# Fitting a nanobody to the side of a helix bundle

An arginine stands at the edge of a leucine-rich patch on our target, a four helix bundle protein from an unclassified Microcoleus. It offers a binder both a positive charge and a long aliphatic stem, while acidic residues border the patch elsewhere. The binder is a 121-residue nanobody.

Target sequence: MSHREQYIWQRGIYLCQLCYELTKSFHPSELYGITSQIRCASVSIPANIAEGYGRVTRQEYIRYLRIALGSLRELDTHLVISEKVGFAAL

Starting nanobody: EVQLVESGGGLVQPGGSLRLSCAASGSISSLYILAWYRQAPGKGRELVAGIYLLPIIKYADSVKGRFTISRDNAKNTLYLQMNSLRPEDTAVYYCAFEGILPLGGGPSDYWGQGTLVTVSS

Predicted complex (target, then binder):
Amino acid sequence: MSHREQYIWQRGIYLCQLCYELTKSFHPSELYGITSQIRCASVSIPANIAEGYGRVTRQEYIRYLRIALGSLRELDTHLVISEKVGFAAL
Amino acid sequence: EVQLVESGGGLVQPGGSLRLSCAASGSISSLYILAWYRQAPGKGRELVAGIYLLPIIKYADSVKGRFTISRDNAKNTLYLQMNSLRPEDTAVYYCAFEGILPLGGGPSDYWGQGTLVTVSS
């Protein structure tokens, strides 16, 4: 694993931690709603980075990074929604 | 490629205020952590404030309640409003755009050259 790939994974882990911290304050009625969606998307980011790291070919590695990017963009959307409906404050 | 240019540093008395700006140029195709770091003489570089994804913003404990990080997407500019400045805030401040998932062939992280902030009476 190159230093860059390890750093990206660590960044993904920390983002996931921050998402769990943020969603602890959300109303319990969202536990299986937006809270679950945010946590699931956030976990998928470092998980797919790690899966790509184990691949033999560069093309397979990039495929898993694209999956992680999709999860990152989904997470970004959920966070925007959370702010706009008043679950999260800036 | 992204280039970052900081401005707004200078000499200020304790209790004063400064606003740092970081202008970004270039096309940005992936999500970045937008951050301010600082490095005091003889010390390592430390995170001051970072926008991970809105509304997720983190501050160093030493600056909470005094500093505010923000961005202007229309101007592609990151800001750090520094209030109630203390001598221990003296440092070179760096802007950083840290790629979360860079898929291109270029560098994943971009750094400015730094702007000096001196807090002294």
């Amino acid at each position: 694993m190159s230093h860059r790939e390890q750093y990206i994974w660590q960044r993904g882990i920390y983002l996931c931690q921050l998402c769990y911290e943020l969603t602890k304050s959300f109303h319990p009625s969202e536990l299986y709603g937006i809270t679950s969606q945010i946590r699931c998307a956030s976990v998928s980011i470092p998980a797919n980075i790690a899966e790509g790291y184990g691949r033999v070919t560069r093309q397979e590695y990039i495929r898993y990074l694209r999956i992680a990017l999709g999860s990152l963009r989904e997470l970004d959307t959920h966070l925007v929604i959370s702010e706009k409906v008043g679950f999260a404050a800036l | 490629e992204v280039q970052l240019v900081e401005s707004g540093g200078g000499l200020v008395q304790p209790g004063g205020s400064l606003r740092l700006s970081c202008a970004a140029s270039g096309s940005i195709s992936s999500l970045y952590i937008l951050a301010w770091y600082r490095q005091a003489p003889g010390k390592g570089r430390e995170l001051v404030a970072g926008i991970y994804l809105l509304p997720i913003i983190k501050y160093a404990d030493s600056v909470k309640g005094r500093f505010t990080i923000s961005r202007d997407n229309a101007k592609n500019t990151l800001y750090l409003q520094m209030n109630s400045l203390r001598p221990e805030d003296t440092a070179v401040y760096y802007c950083a755009f840290e790629g979360i998932l860079p898929l291109g062939g270029g560098p994943s992280d971009y750094w400015g050259q730094g702007t000096l902030v001196t807090v002294s009476s």

All structures and binding effects here are computed, and none is measured experimentally. Numbering runs sequentially along each chain, without an antibody numbering scheme. Each mutant is compared with the parent sequence, the best design up to that point.

In the starting model, the nanobody's CDR2 loop covers the hydrophobic surface around target Leu18 and Leu79. CDR1 and CDR3 meet at target Leu72, and CDR3 forms salt bridges with that arginine, Arg11.

## Mutant 1

Ser30Pro/Leu53Ser is predicted to impair binding severely, and no reliable pose emerges. Binder Ser30 has no stable contact to lose, but Leu53 rests against target Leu15, Leu75, Asp76 and Leu79. A small polar serine probably cannot fill that space, though proline may also distort CDR1.

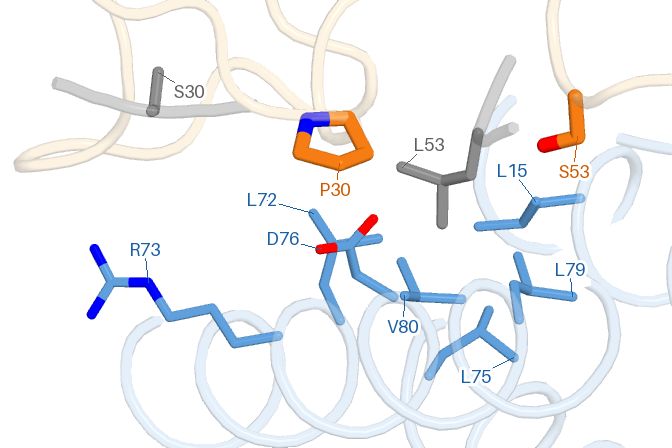
Leu53Ser and Ser30Pro near target Leu15, Asp76 and Leu79, with old side chains gray, new ones orange and target residues blue. Here and below, any dashes link polar atoms that lie close in one sampled model; the description keeps to bonds found in a majority of the models.

## Mutant 2

Ser30Trp/Ile33Glu/Ile100Leu brings a large predicted loss, again without a dependable pose. In the parent, binder Ile33 lies against target Arg11, and Ile100 against target Leu72. Glutamate might seem a natural partner for arginine, but it sacrifices hydrophobic surface. Its effect cannot be separated from those of the bulky tryptophan and the leucine.

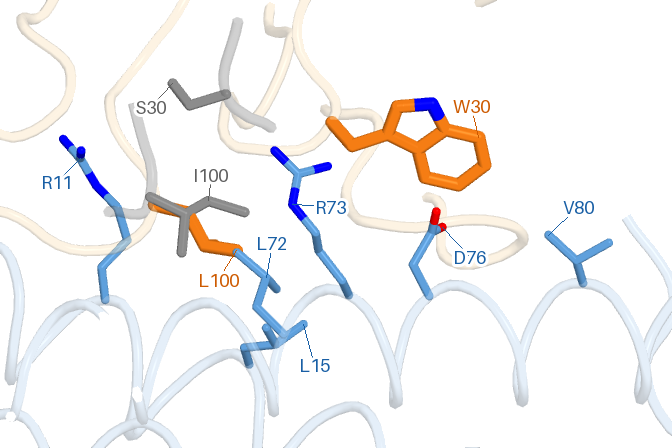
Ser30Trp and Ile100Leu near target Arg11, Leu72 and Asp76.

## Mutant 3

Leu31Ile/Ile56Asp/Gly106Val is expected to reduce affinity. Binder Ile56 covers target Leu18, Cys19, Leu22 and Leu79; in the shifted pose, aspartate keeps only Leu18 and hydrogen-bonds to target Tyr14. That bond probably fails to repay the lost hydrophobic burial. Binder Ile31 retains leucine's partners, and Val106 makes no lasting contact.

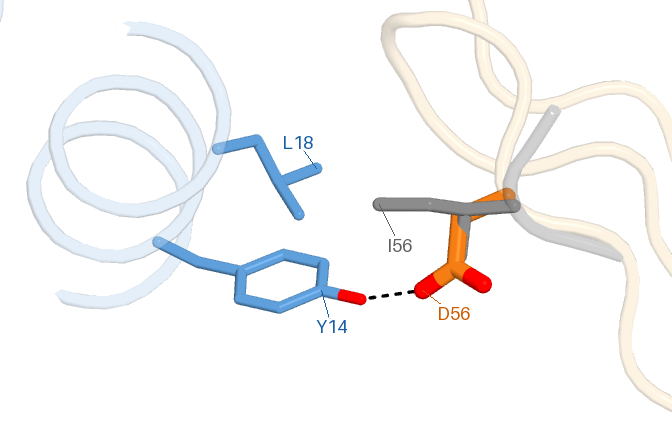
Ile56Asp beside target Tyr14 and Leu18.

## Mutant 4

Ser29Gly/Leu53Ile/Gly106Thr is predicted to diminish binding. The nanobody shifts, and its Ile53 meets target Leu18 and Leu22 instead of leucine's earlier partners. Binder positions 29 and 106 remain peripheral. Isoleucine branches closer to the backbone than leucine, so shape may matter here as well as hydrophobicity.

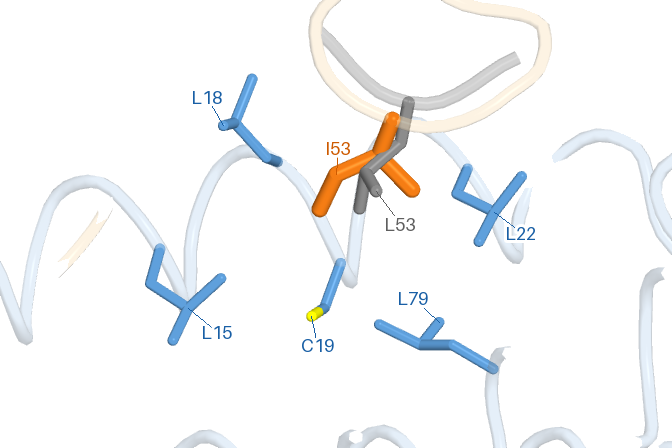
Leu53Ile among target Leu15, Leu18, Leu22 and Leu79.

## Mutant 5

For Leu53Arg/Lys58Leu/Leu101Pro, the result is a predicted loss. Binder Arg53 trades its hydrophobic contacts for a salt bridge to target Asp76, while Leu58 cannot maintain lysine's bridge to target Glu21. As the pose changes, binder residue 101 leaves target Ile49, Ala68, Leu69 and Leu72 for Ile8, Arg11 and Gly12. One new ion pair apparently does not offset all this.

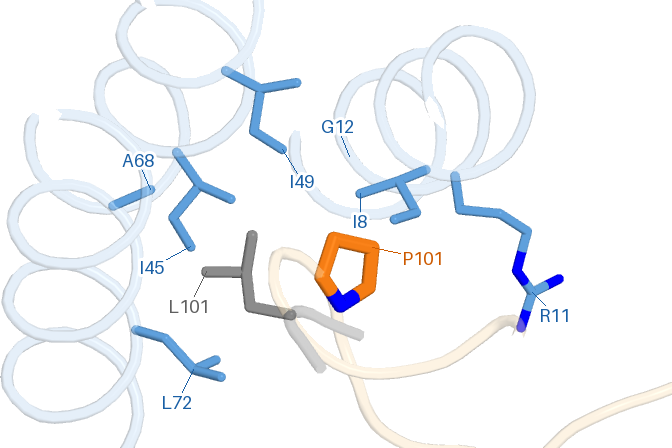
Leu101Pro with target Ile8, Arg11, Gly12 and Leu72.

## Mutant 6

Ile33Leu/Leu53Tyr/Gly106Lys is predicted to be very damaging, leaving no trustworthy complex to inspect. Tyrosine may be too large or polar for the space that binder Leu53 occupies between target Leu15 and Leu79. The other replacements, at binder positions near target Arg11 and Arg4, could also contribute.

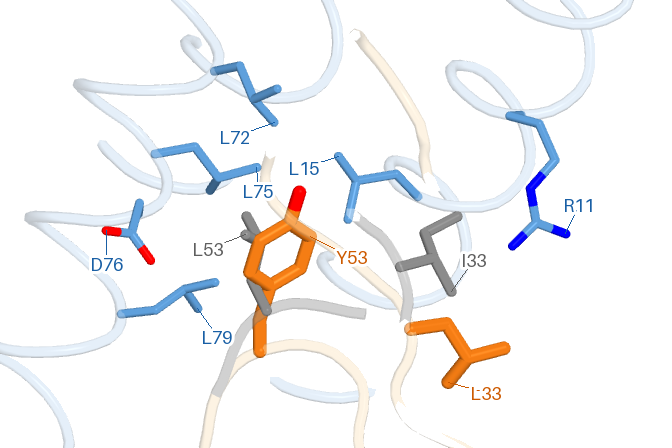
Leu53Tyr and Ile33Leu near target Arg11, Leu15 and Leu79.

## Mutant 7

Ile100Val alone is expected to reduce affinity. Valine still touches target Leu72, but binder Leu31 loses contact with target Asp76. Removing a single methylene group may loosen the packing where CDR3 meets CDR1, an effect we can assign to this one replacement.

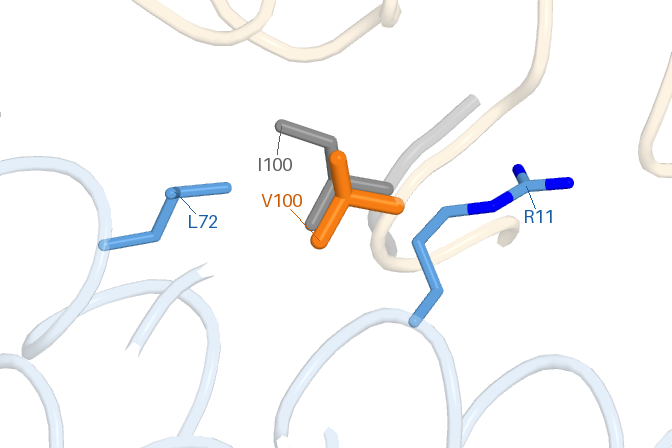
Ile100Val beside target Arg11 and Leu72.

## Mutant 8

Leu31Lys/Tyr52Phe is predicted to impair binding. Binder Phe52 preserves tyrosine's contacts with target Tyr14 and Leu18. Lys31, however, gives up leucine's hold on target Leu72 and Asp76 without forming a salt bridge, making it the likelier cause. The bridge from binder Lys58 to target Glu21 also disappears.

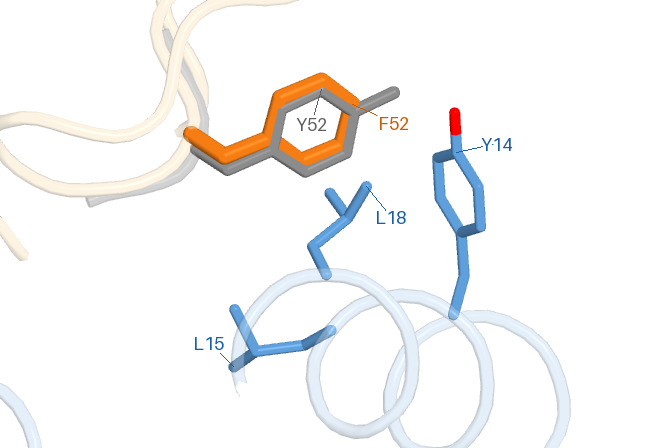
Tyr52Phe beside target Tyr14, Leu15 and Leu18.

## Mutant 9

Pro55Ala is predicted to boost binding, and this mutant becomes the parent sequence. Proline contacts target Leu79, Glu83 and Leu90, whereas alanine touches only target Ala88. The wider interface rearranges: binder Ser30 gains a hydrogen bond to target Asp76 and contact with Leu79, and binder Leu53 moves from target Leu15 and Leu75 toward Leu18. Releasing proline's backbone constraint may let the nanobody settle into a better fit.

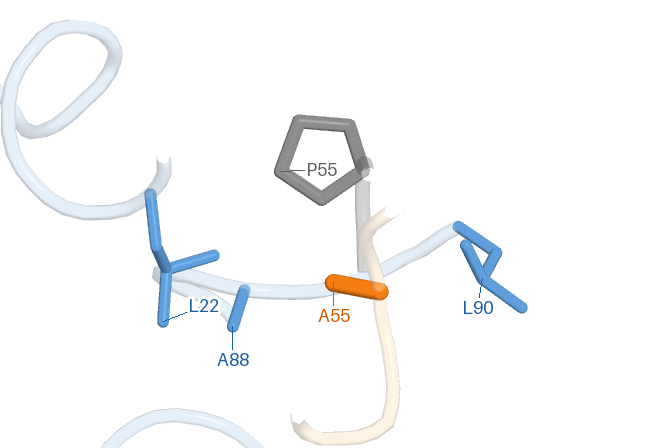
Pro55Ala near target Leu22, Ala88 and Leu90.

## Mutant 10

Tyr52Arg/Ile100Leu/Gly106Thr gives a predicted loss. Binder Arg52 hydrogen-bonds to target Tyr14 but lacks a ring to lay against it. Leu100 keeps the backbone hydrogen bond that this position now makes to target Arg11, yet swaps target Leu15 for Tyr14 and Leu18. Thr106 only grazes the surface. Altered packing and the loss of binder Lys58's salt bridge may share the blame.

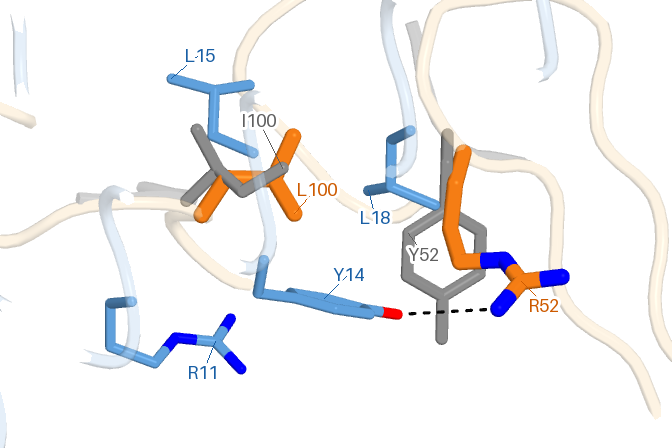
Ile100Leu and Tyr52Arg near target Arg11, Tyr14, Leu15 and Leu18.

## Mutant 11

Ser30Ala/Pro102Asn is expected to enhance affinity, and both replacements are carried forward. Binder Ala30 keeps its backbone hydrogen bond to target Asp76 and its contact with Leu79, so the serine hydroxyl appears dispensable. Asn102 gives up proline's contacts with target Arg4, Tyr7 and Arg11, at most brushing the surface. Neighbouring binder Leu103 gains target Ile49 and Leu72, which may explain the benefit.

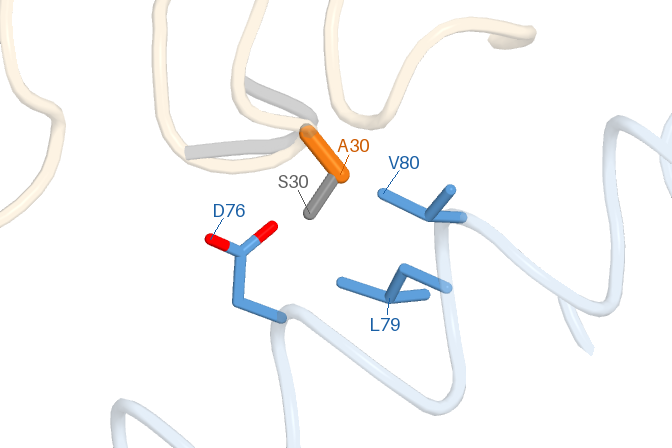
Ser30Ala beside target Asp76, Leu79 and Val80.

## Mutant 12

Leu53Arg/Leu103Asn is predicted to diminish binding sharply, and no convincing pose remains. Binder Leu53 sits among target Leu18, Cys19, Leu22 and Leu79, and binder Leu103 among target Ile49, Ala68, Leu69 and Leu72. Charged or polar replacements probably undermine both hydrophobic anchors at once.

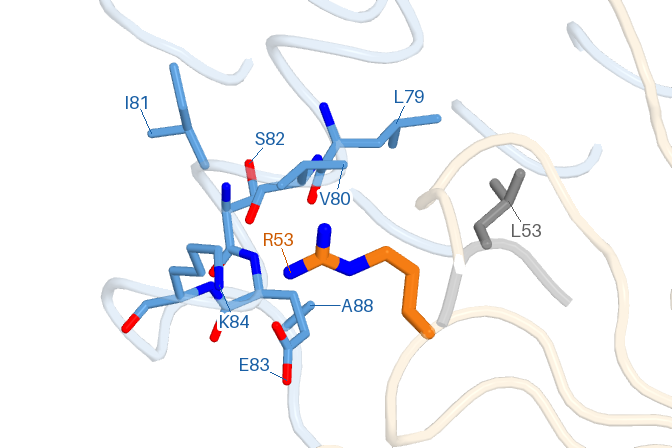
Leu53Arg with target Leu79, Val80, Glu83 and Ala88.

## Mutant 13

Leu54Ile/Gly99Tyr/Asn102Pro is predicted to be advantageous and supplies the next parent sequence. Binder Tyr99 reaches target Leu72, where glycine has no stable contact. Ile54 keeps target Glu83 and exchanges Val80 for Leu79 and Ala88, while the restored Pro102 rests on target Ile8. Binder Leu31 also gains target Leu75. Broader hydrophobic coverage is a plausible explanation, though no replacement is tested alone.

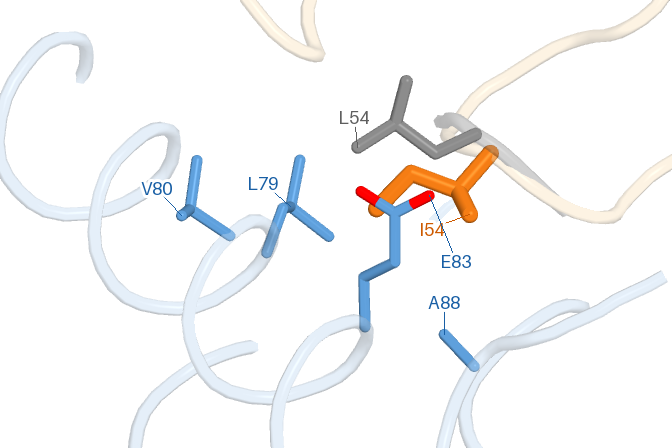
Leu54Ile among target Leu79, Val80, Glu83 and Ala88.

## Mutant 14

Ala55Gln/Leu101Phe is expected to reduce affinity. Both side chains add contacts: binder Gln55 hydrogen-bonds to target Ser25 and the Ala89 backbone, and Phe101 extends to target Ile45 and Ile49. Elsewhere, binder Ala30 loses its bond to target Asp76, and Leu31 slips off target Leu75. Extra bulk may improve local contact at the expense of the overall fit.

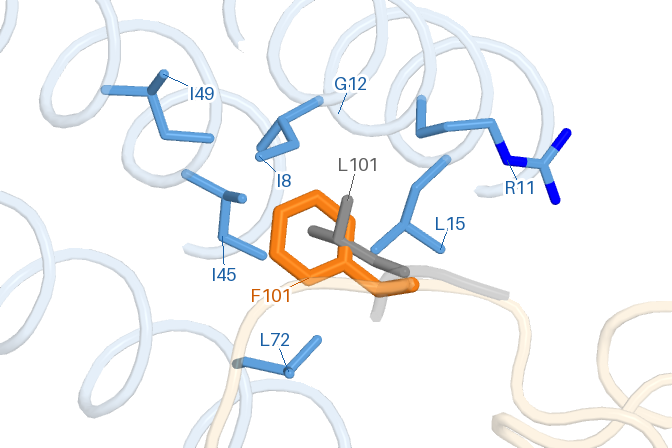
Leu101Phe among target Ile8, Arg11, Ile45, Ile49 and Leu72.

## Mutant 15

With Ser29His/Ala30Val/Lys58Tyr, the outcome is a predicted loss. Binder His29 preserves serine's hydrogen bond to target Asp76. Val30 adds contact with target Val80 but loses the backbone bond to Asp76, and Tyr58 abandons the salt bridge to target Glu21. These missing polar links are reasonable suspects.

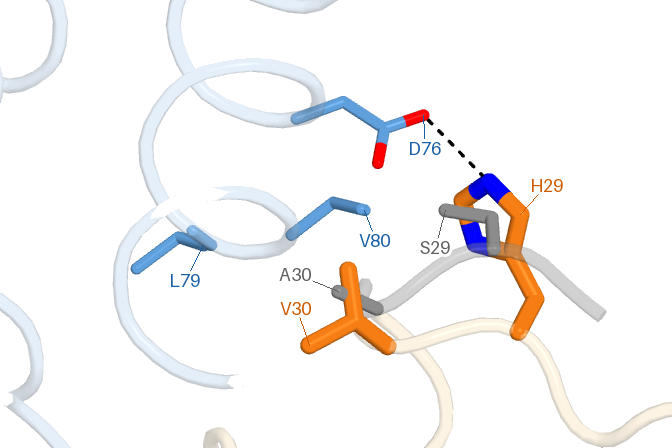
Ala30Val and Ser29His beside target Asp76, Leu79 and Val80.

## Mutant 16

Ile33Ser/Leu53Asn/Ile100Val is predicted to impair binding greatly, with no credible pose. Binder Ile33 now only brushes target Arg11, so the other replacements seem more important. Asn53 puts an amide where leucine meets target Leu15, Leu18 and Cys19, and Val100 shortens a side chain lying against target Tyr14 and Leu15.

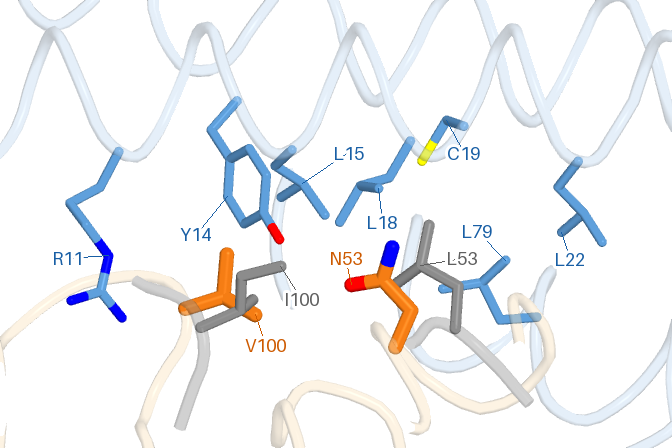
Leu53Asn and Ile100Val near target Tyr14, Leu15, Leu18 and Cys19.

## Mutant 17

Ile54Phe/Leu103Ile is predicted to be tolerated, with essentially no change, so the parent sequence stays. Binder Phe54 keeps target Glu83 and trades Leu79 and Ala88 for Val80. Ile103 keeps target Ile49 and Leu69 and trades Ile8 and Ala68 for Leu65. Both positions seem to accept other hydrophobic shapes, although opposing effects could cancel.

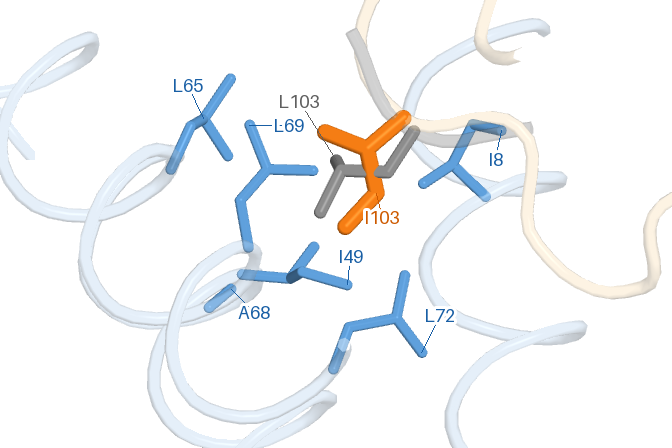
Leu103Ile among target Ile49, Leu65, Ala68 and Leu69.

## The resulting design

Mutant 13 is the best overall. It differs from the start by Ser30Ala/Leu54Ile/Pro55Ala/Gly99Tyr, its interface is modelled with confidence, and it is expected to enhance affinity greatly relative to the starting nanobody.

Final sequence: EVQLVESGGGLVQPGGSLRLSCAASGSISALYILAWYRQAPGKGRELVAGIYLIAIIKYADSVKGRFTISRDNAKNTLYLQMNSLRPEDTAVYYCAFEYILPLGGGPSDYWGQGTLVTVSS

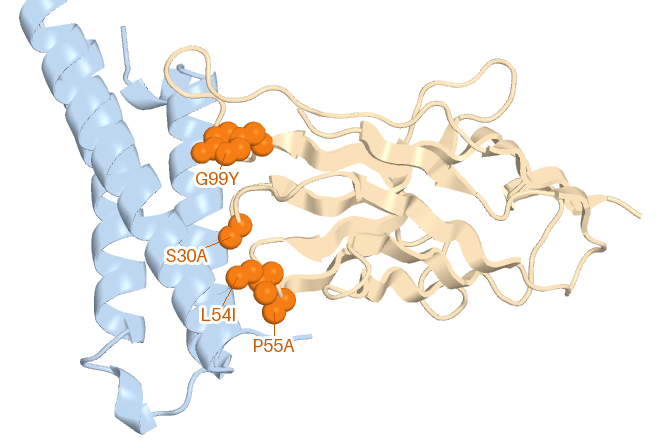
The whole final complex, with the target pale blue, the binder pale orange and side chains that differ from the start as orange spheres.

## What this target wants from a binder

The predictions favor continuous hydrophobic coverage of the helices. Binder Tyr52, Leu53, Ile56 and Ile100 cover the stretch from target Tyr14 to Leu22. Binder Leu31, Tyr99 and Leu101 surround target Leu72, and Leu103 reaches target Ile49 and Leu69. Leucine looks best at position 53: every mutant replacing it fares worse, although each carries other changes. At position 100, isoleucine is preferred to valine in a direct comparison.

The models also favor small residues at binder positions 30 and 55, most clearly alanine over proline at 55, while 54 and 103 seem to allow some hydrophobic variety. Polar links belong around the rim: binder Ser29 and the Ala30 backbone to target Asp76, Lys58 to target Glu21, and the Ile100 backbone to target Arg11.

The predictions argue against charged or polar side chains at binder positions 31, 53 and 56, even when they offer a new hydrogen bond or salt bridge, and against added bulk that gains local contacts while disturbing the rest of the interface.